# Substitutions in a minibinder against S23 ribosomal protein

The target was the S23 ribosomal protein from Sphingobacteriaceae.

Target sequence: MATYTNFEDLEIWKSAALLAEKIYLISDEIPLKHDFGMKDQIRRSAASISNNIAEGFEYGNNKDFIRFLRYAKGSTGEFRNQLILLFRANKIEESFYNKMYNDAIVLGKMIGSFMKYLIEFEKQKELNTKVISVNRNF

Starting binder: MNEELKKLLSEEDFATYYAAYMFAKIRGVDIERFNEAAKEAAKKLKSGEITKKEFVKILHEAVMQ

Predicted complex (target, then binder):
Amino acid sequence: MATYTNFEDLEIWKSAALLAEKIYLISDEIPLKHDFGMKDQIRRSAASISNNIAEGFEYGNNKDFIRFLRYAKGSTGEFRNQLILLFRANKIEESFYNKMYNDAIVLGKMIGSFMKYLIEFEKQKELNTKVISVNRNF
Amino acid sequence: MNEELKKLLSEEDFATYYAAYMFAKIRGVDIERFNEAAKEAAKKLKSGEITKKEFVKILHEAVMQ
Repeated sequence: MATYTNFEDLEIWKSAALLAEKIYLISDEIPLKHDFGMKDQIRRSAASISNNIAEGFEYGNNKDFIRFLRYAKGSTGEFRNQLILLFRANKIEESFYNKMYNDAIVLGKMIGSFMKYLIEFEKQKELNTKVISVNRNF
Repeated sequence: MNEELKKLLSEEDFATYYAAYMFAKIRGVDIERFNEAAKEAAKKLKSGEITKKEFVKILHEAVMQ
């Protein structure tokens, strides 16, 4: 019996979604609630991580997935940049900033490791293809 | 998540295992069997019996199962 996996089953997606959830909640509170520019930017940056993971997964092949994981990893950097700006502007407390910043670093490392694994897996698949007929599967 | 693997592996090597684990789930392989192979490989890596390159190769082979 085959087990079907969805993008929401991936730990990298779960971690990204949790970051976005925390941002949505805090950005609806003062002081961010009424700072629409900063609110919009941090929400977009946070959501972009999980969005790229989900889109990459749904293409159903590793080459597209690797490309979108690269975008997701870049989004973790953009998100960390926004956190720095919010903290320096006194829009979030130090404890929240430290936790989110560290979680974003961990997430970026997880995404990078997954990308690296998939890239190496595709290299091994190509070497096998030079010996055997092409078989294009996940 | 396998807590024994977390104890056996460095942070970097655990990240590699976890990447393979996520891909094993995507491919629909037997996760219990995959984790057994990963655990055995992790013990060998810790003892120095195999290299990091050999560890990664074992994980790739287990994902292909």

All structures and binding effects here were computed rather than measured, and they may be mistaken.

## 1. A20->M + M64->F

Regarding the target, the A20->M + M64->F variant was predicted to be a worse binder than the running best, then the starting design. Binder A20, in helix 2, had rested against target Y117, and M64, in helix 4, against target F121. The variant could not be placed reliably on the target. Extra bulk may have crowded these aromatic rings, though neither substitution could be blamed individually. Both were dropped.

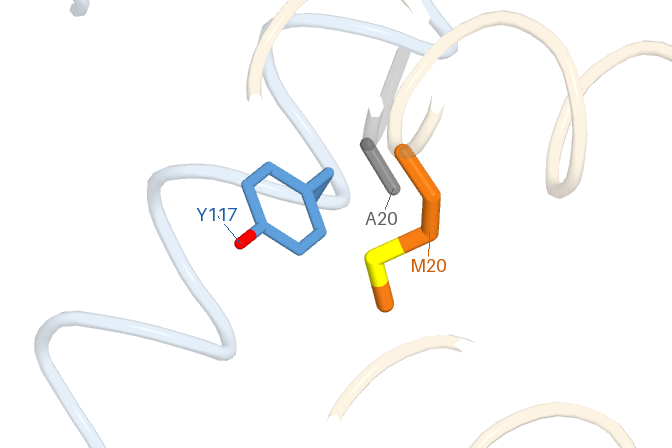
A20->M beside target Y117, with the old side chain in gray, the new one in orange and target residues in blue. In every panel, a dashed line is a polar contact in that particular model; some don't hold up in repeat predictions, and the text doesn't count them.

## 2. R27->E + L59->K

The modelled interface after R27->E + L59->K was plausibly less stable than that of the running best. Binder R27, in helix 2, had only grazed target F138, and L59, in helix 4, had only grazed target Y117. Such faint contacts did not explain the decline, and the new complex was too uncertain to interpret. The starting design stayed.

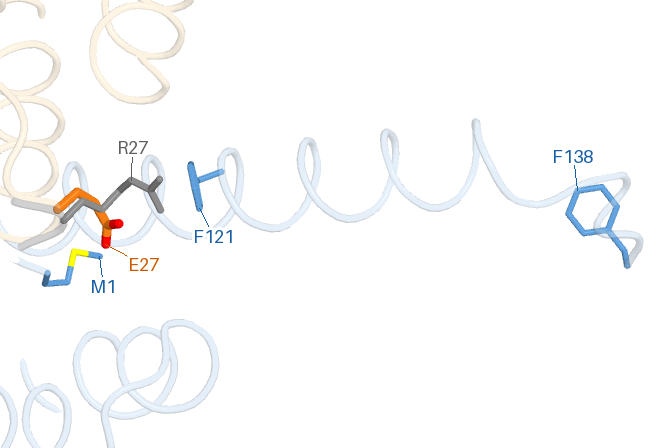
R27->E with target M1, F121 and F138.

## 3. Y18->M + F23->N

All told, the Y18->M + F23->N variant was predicted to bind far more strongly, and it became the running best. In helix 2, Y18 had touched target E11 and M110, whereas M18 kept only E11. F23 had reached target N62, Y117, L118, F121 and F138, while the smaller, polar N23 kept Y117 and L118.

Nearby, binder Y21 gained target E11 and M22 gained target L10, although I26 lost target F138 and K25 approached the like-charged target K14. Removing two large rings may have let the helix settle more comfortably, but the credit could not be divided between them.

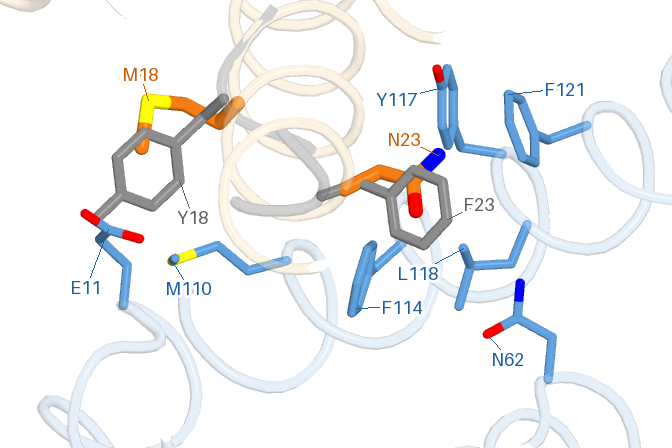
Y18->M + F23->N with target E11, N62, M110, F114, Y117, L118 and F121.

## 4. A19->M

After A19->M, the binder showed roughly the same predicted affinity as the running best. A19, in helix 2, had lain against target F114 and Y117, and methionine added M110 and S113. Binder N23 gained a hydrogen bond to target Y117, and I26 traded target F57 for F65 and F114. However, binder M22 lost target L10 and H60 lost target Y117. The gains and losses seemed to cancel, and alanine was kept.

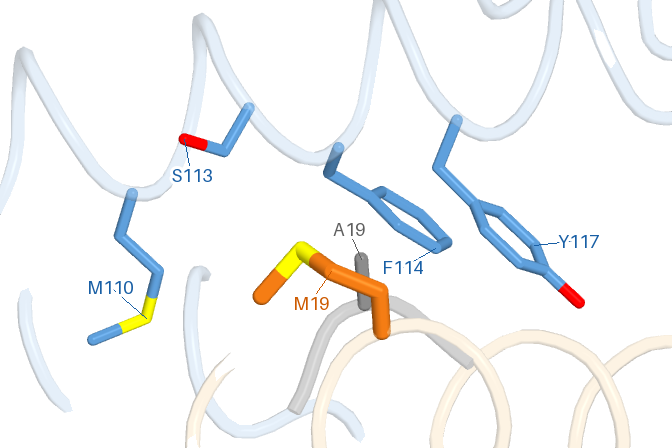
A19->M with target M110, S113, F114 and Y117.

## 5. A19->V + K25->E

On the matter of A19->V + K25->E, predicted binding suffered badly, and no dependable complex emerged. Binder K25, in helix 2, had formed a backbone hydrogen bond to target T5, a hydrogen bond to the backbone of target D9 and a salt bridge with target E11. Glutamate would face acidic neighbours, which might outweigh any relief from repulsion by target K14. Valine, branched close to the backbone, might also fit poorly against target F114 and Y117. Either could have been responsible, and neither was kept.

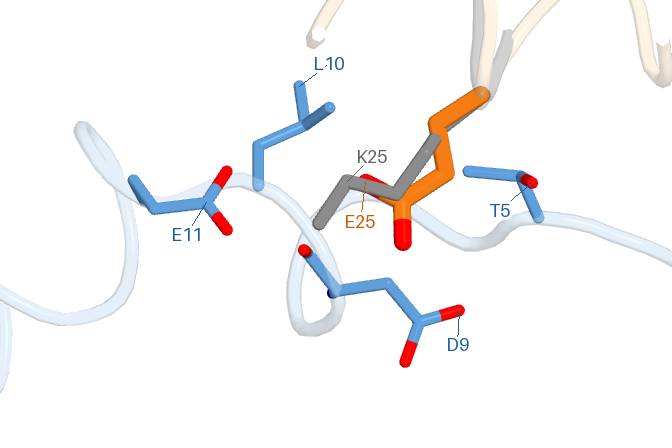
K25->E, overlaid on the earlier design's pose, with target T5, D9, L10 and E11.

## 6. A15->K + A19->R

Incorporating A15->K + A19->R was predicted to reduce affinity sharply. In helix 2, A15 had just brushed target S113, while A19 sat against target F114 and Y117. The variant had no trustworthy placement. Since methionine had been tolerated at 19, length alone seemed an unlikely cause. Positive charges on a largely nonpolar patch near target K109 offered a likelier one. The pair was discarded.

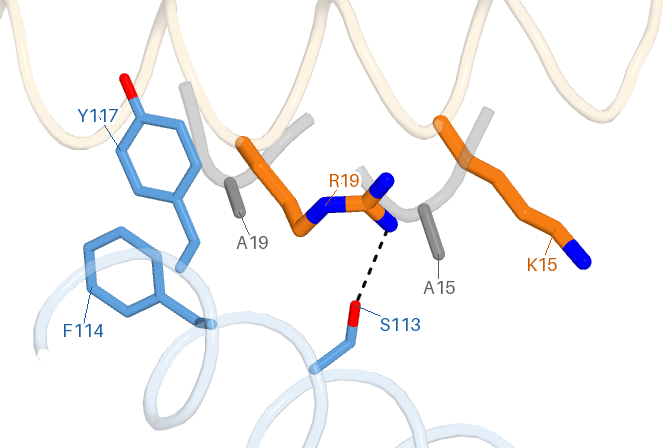
A15->K + A19->R with target S113, F114 and Y117.

## 7. L59->A

Regarding the target, the L59->A variant was computed to be about as good a binder as the running best. The leucine in helix 4 had made only marginal contact with target Y117, and the alanine made a backbone hydrogen bond to that residue. The larger side chain apparently contributed little at this stage, but with no clear gain, it stayed.

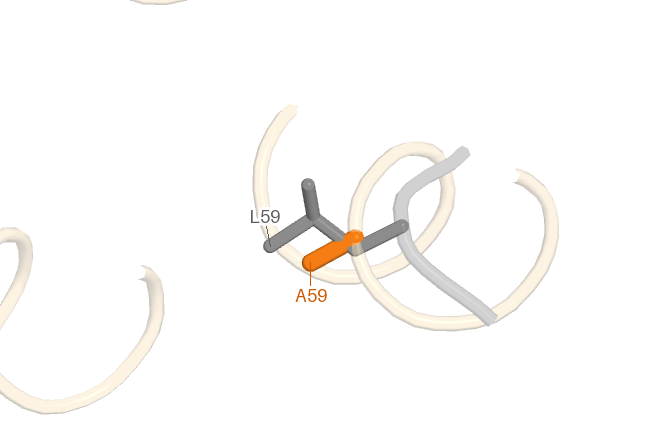
L59->A, with no target residue close enough to be drawn.

## 8. A15->L

The modelled interface after A15->L was plausibly more stable, and this variant became the running best. Where alanine in helix 2 had scarcely reached target S113, leucine lay against target K109 and M110 and made a backbone hydrogen bond to S113. Methionine and the hydrocarbon stem of lysine both suit a nonpolar partner, so leucine probably covered surface that alanine had left unused.

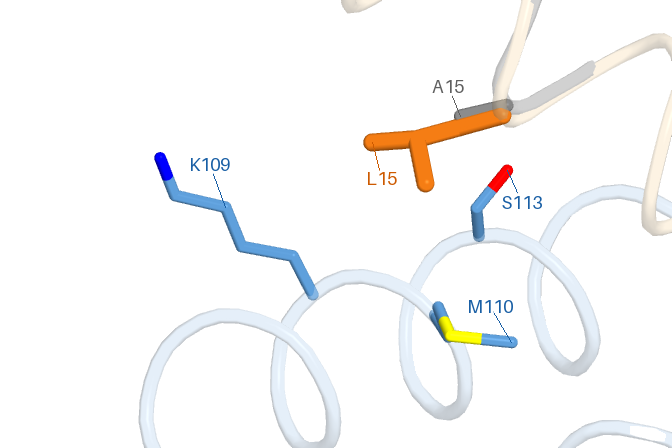
A15->L with target K109, M110 and S113.

## 9. M22->F

All told, the M22->F variant was predicted to bind far more weakly than the running best. Binder M22, in helix 2, had nestled among target L10, E11, I12 and F114. With phenylalanine, the binding arrangement became uncertain. Both side chains are hydrophobic, so shape was the likely problem, as methionine can bend into a space that excludes a rigid ring. M22 was retained.

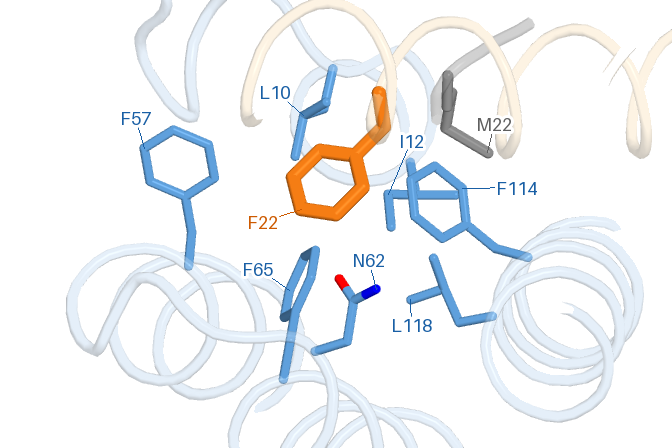
M22->F with target L10, I12, F57, N62, F65, F114 and L118.

## 10. A20->G

After A20->G, the binder showed a gain in predicted affinity and became the running best. Alanine in helix 2 had pressed against target Y117, which glycine hardly touched. Meanwhile, binder N23 gained target F121 and L59 came to rest against Y117. Glycine usually costs helix stability, but losing the methyl group may have allowed a closer approach. That would also fit the earlier decline with methionine here, although M64->F had accompanied it.

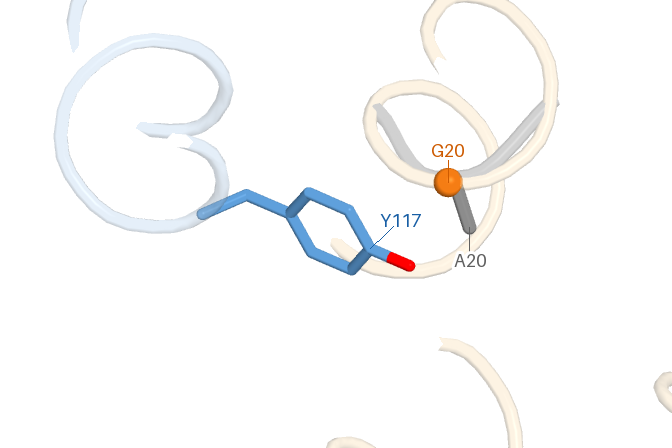
A20->G beside target Y117.

## 11. K57->L

On the matter of K57->L, predicted binding was essentially unaffected. The lysine in helix 4 had no consistent contact with the target, while leucine reached target Q124. Touching a polar residue at the edge of the site probably buried too little nonpolar surface to matter. K57 was kept.

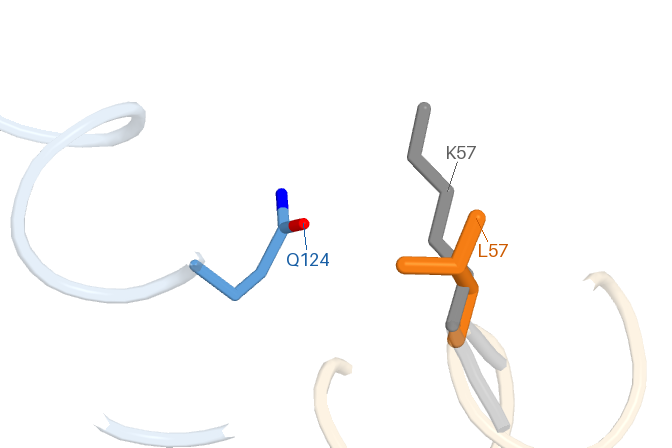
K57->L beside target Q124.

## 12. A19->P

Incorporating A19->P was predicted to reduce affinity greatly. Proline kept alanine's contacts with target F114 and Y117 and added S113, and binder M22 gained target M110. However, binder E11 lost its salt bridge with target K109, L15 its backbone hydrogen bond to target S113, and N23 its contact with target F121. Proline lacks the amide hydrogen needed within a helix, so distortion of helix 2 could explain these scattered losses. Alanine remained.

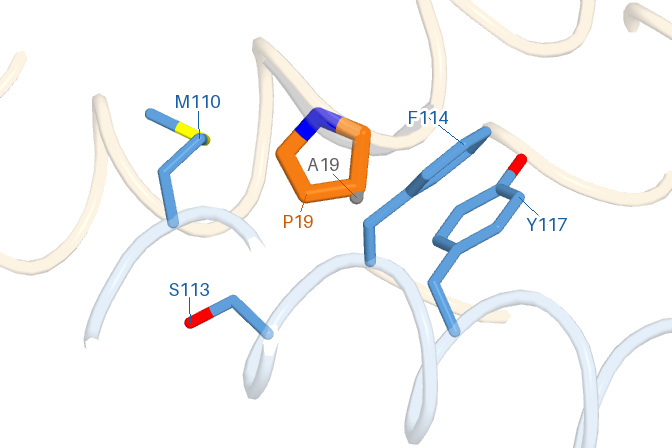
A19->P with target M110, S113, F114 and Y117.

## 13. M22->F

Regarding the target, the M22->F variant, now carrying G20, was predicted to be a far worse binder than the running best. Methionine had still been touching target L10, E11, I12 and F114, and the ring again left the complex unresolved. Whatever room glycine had made evidently did not help here, so M22 stayed.

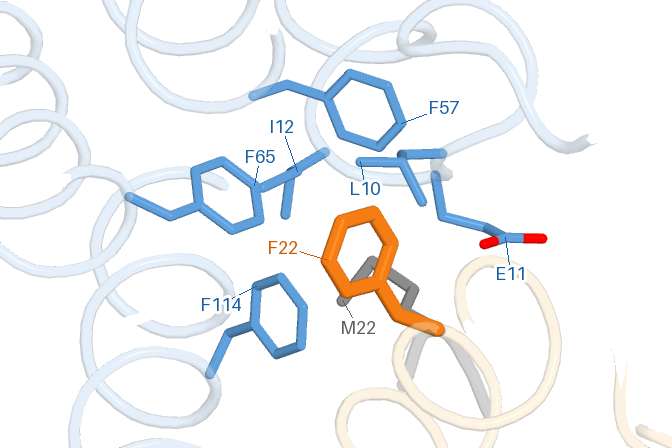
M22->F, overlaid on the earlier design's pose, with target L10, E11, I12, F57, F65 and F114.

## 14. L59->T

The modelled interface after L59->T was plausibly much less stable. Binder L59 had rested against target Y117 since the arrival of G20, and the threonine variant found no convincing position. Alanine had been tolerated before that shift, so either leucine had become more important or a polar, beta-branched residue suited this part of helix 4 poorly. Leucine was retained.

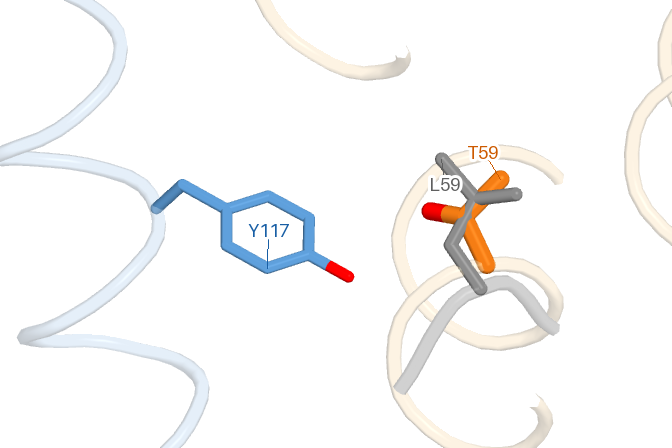
L59->T, overlaid on the earlier design's pose, beside target Y117.

## 15. E11->Y + R27->K

All told, the E11->Y + R27->K variant was predicted to bind far more weakly and was set aside. In helix 2, binder E11 had formed a salt bridge with target K109, while R27 lay against target F121, near the positive target K125. No reliable new contacts could be read. Tyrosine could not supply the salt bridge, a plausible cause, though lysine at 27 might also have contributed.

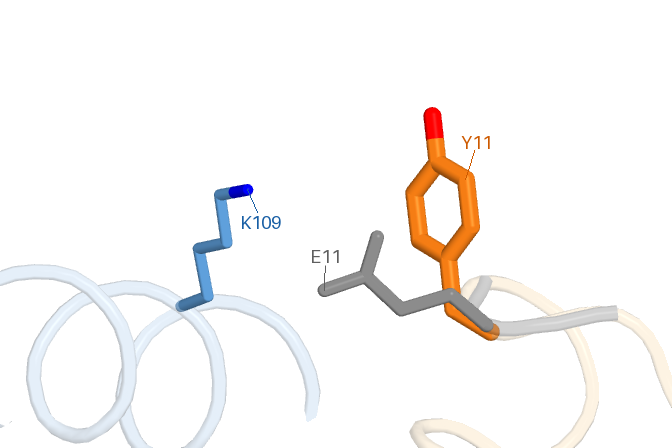
Binder E11->Y, overlaid on the earlier design's pose, beside target K109.

## 16. L15->M + H60->D

After L15->M + H60->D, the binder showed a loss in predicted affinity relative to the running best. M15 still touched target K109 and M110 but lacked the backbone hydrogen bond to S113. In helix 4, H60 had met target Y117, E120 and F121, whereas D60 hydrogen-bonded to Y117 and kept F121 but lost E120, perhaps through repulsion.

Elsewhere, binder I26 gained target F65, while N23 lost target F121 and M64 lost target K125. Either substitution could have done the harm, and both were dropped.

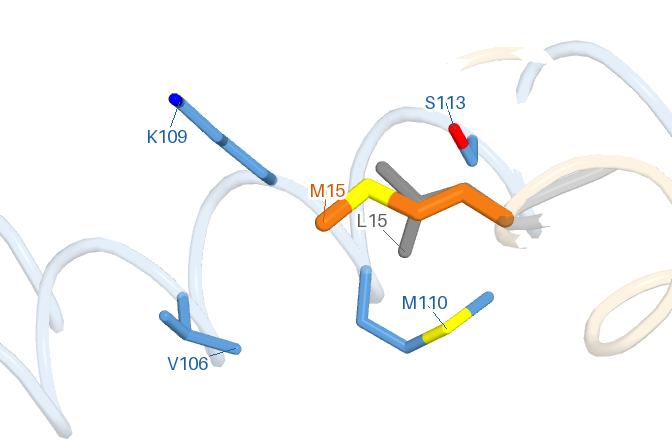
L15->M with target V106, K109, M110 and S113.

## 17. E11->R + R27->K

On the matter of E11->R + R27->K, predicted binding suffered severely, leaving no credible complex. Arginine at binder position 11 would replace attraction to target K109 with repulsion, while lysine at 27 would keep a positive charge near target K125. This again suggested that the salt bridge mattered, but both variants at 11 included R27->K, so the inference remained uncertain. The running best was unchanged.

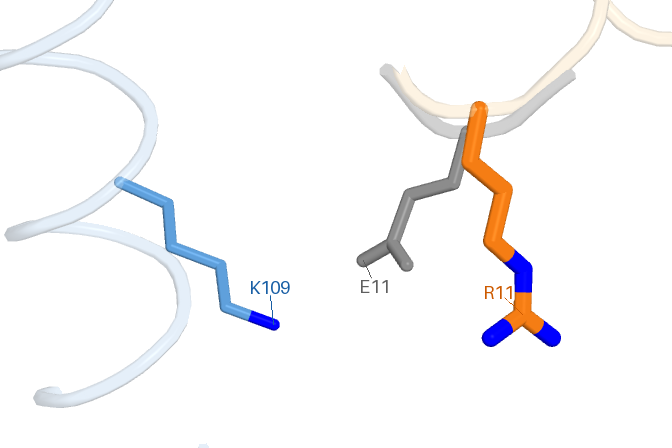
Binder E11->R, overlaid on the earlier design's pose, beside target K109.

## 18. R27->E + I31->M

Incorporating R27->E + I31->M was predicted to boost affinity, and both were kept. E27 preserved arginine's contact with target F121 and removed the like-charge pairing with target K125, without forming a salt bridge. Position 31, in helix 3, had no persistent target contact before or after.

Relief of repulsion was a reasonable explanation, though an indirect effect of M31 could not be excluded. The earlier decline with R27->E had come alongside L59->K, in a design where R27 had different contacts.

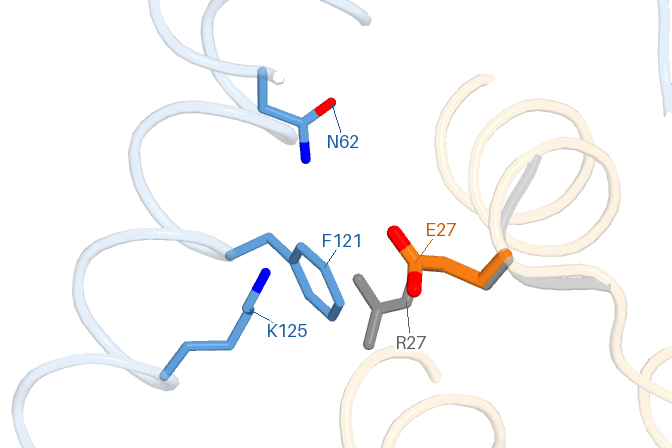
R27->E with target N62, F121 and K125.

## The final design and the target's preferences

The best design overall carried A15->L + Y18->M + A20->G + F23->N + R27->E + I31->M. It was predicted to bind far better than the start, with a confidently modelled interface.

Final binder: MNEELKKLLSEEDFLTYMAGYMNAKIEGVDMERFNEAAKEAAKKLKSGEITKKEFVKILHEAVMQ

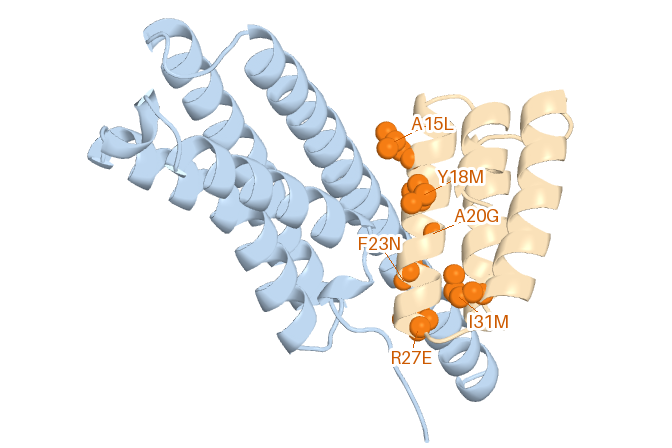
The whole final complex, with the target in pale blue, the binder in pale orange and side chains that differ from the start as orange spheres.

The predictions favored a binder whose helix 2 carried most of the interface, with nonpolar side chains of the right shape. These were leucine at 15 against target K109 and M110, alanine at 19 against F114 and Y117 (methionine was tolerated), and flexible methionine at 22 among L10, I12 and F114. Binder I26, never varied, extended this surface to target F57 and F65. Close approach seemed valuable, with glycine favored at 20, and M18 and N23 favored as a pair over aromatic rings.

Around this core, the predictions favored complementary charges, though only on evidence from paired substitutions: binder E11 opposite target K109, binder K25 opposite target E11, and binder E27 near target K125. Helix 4 covered target Y117 and F121, where nonpolar L59 and M64 and the ring of H60 survived every replacement tried.

The predictions argued most clearly against proline at 19, phenylalanine at 22 and threonine at 59. More tentatively, they disfavored added bulk at 20 and 64, positive charges at 15 and 19, valine at 19 and aspartate at 60.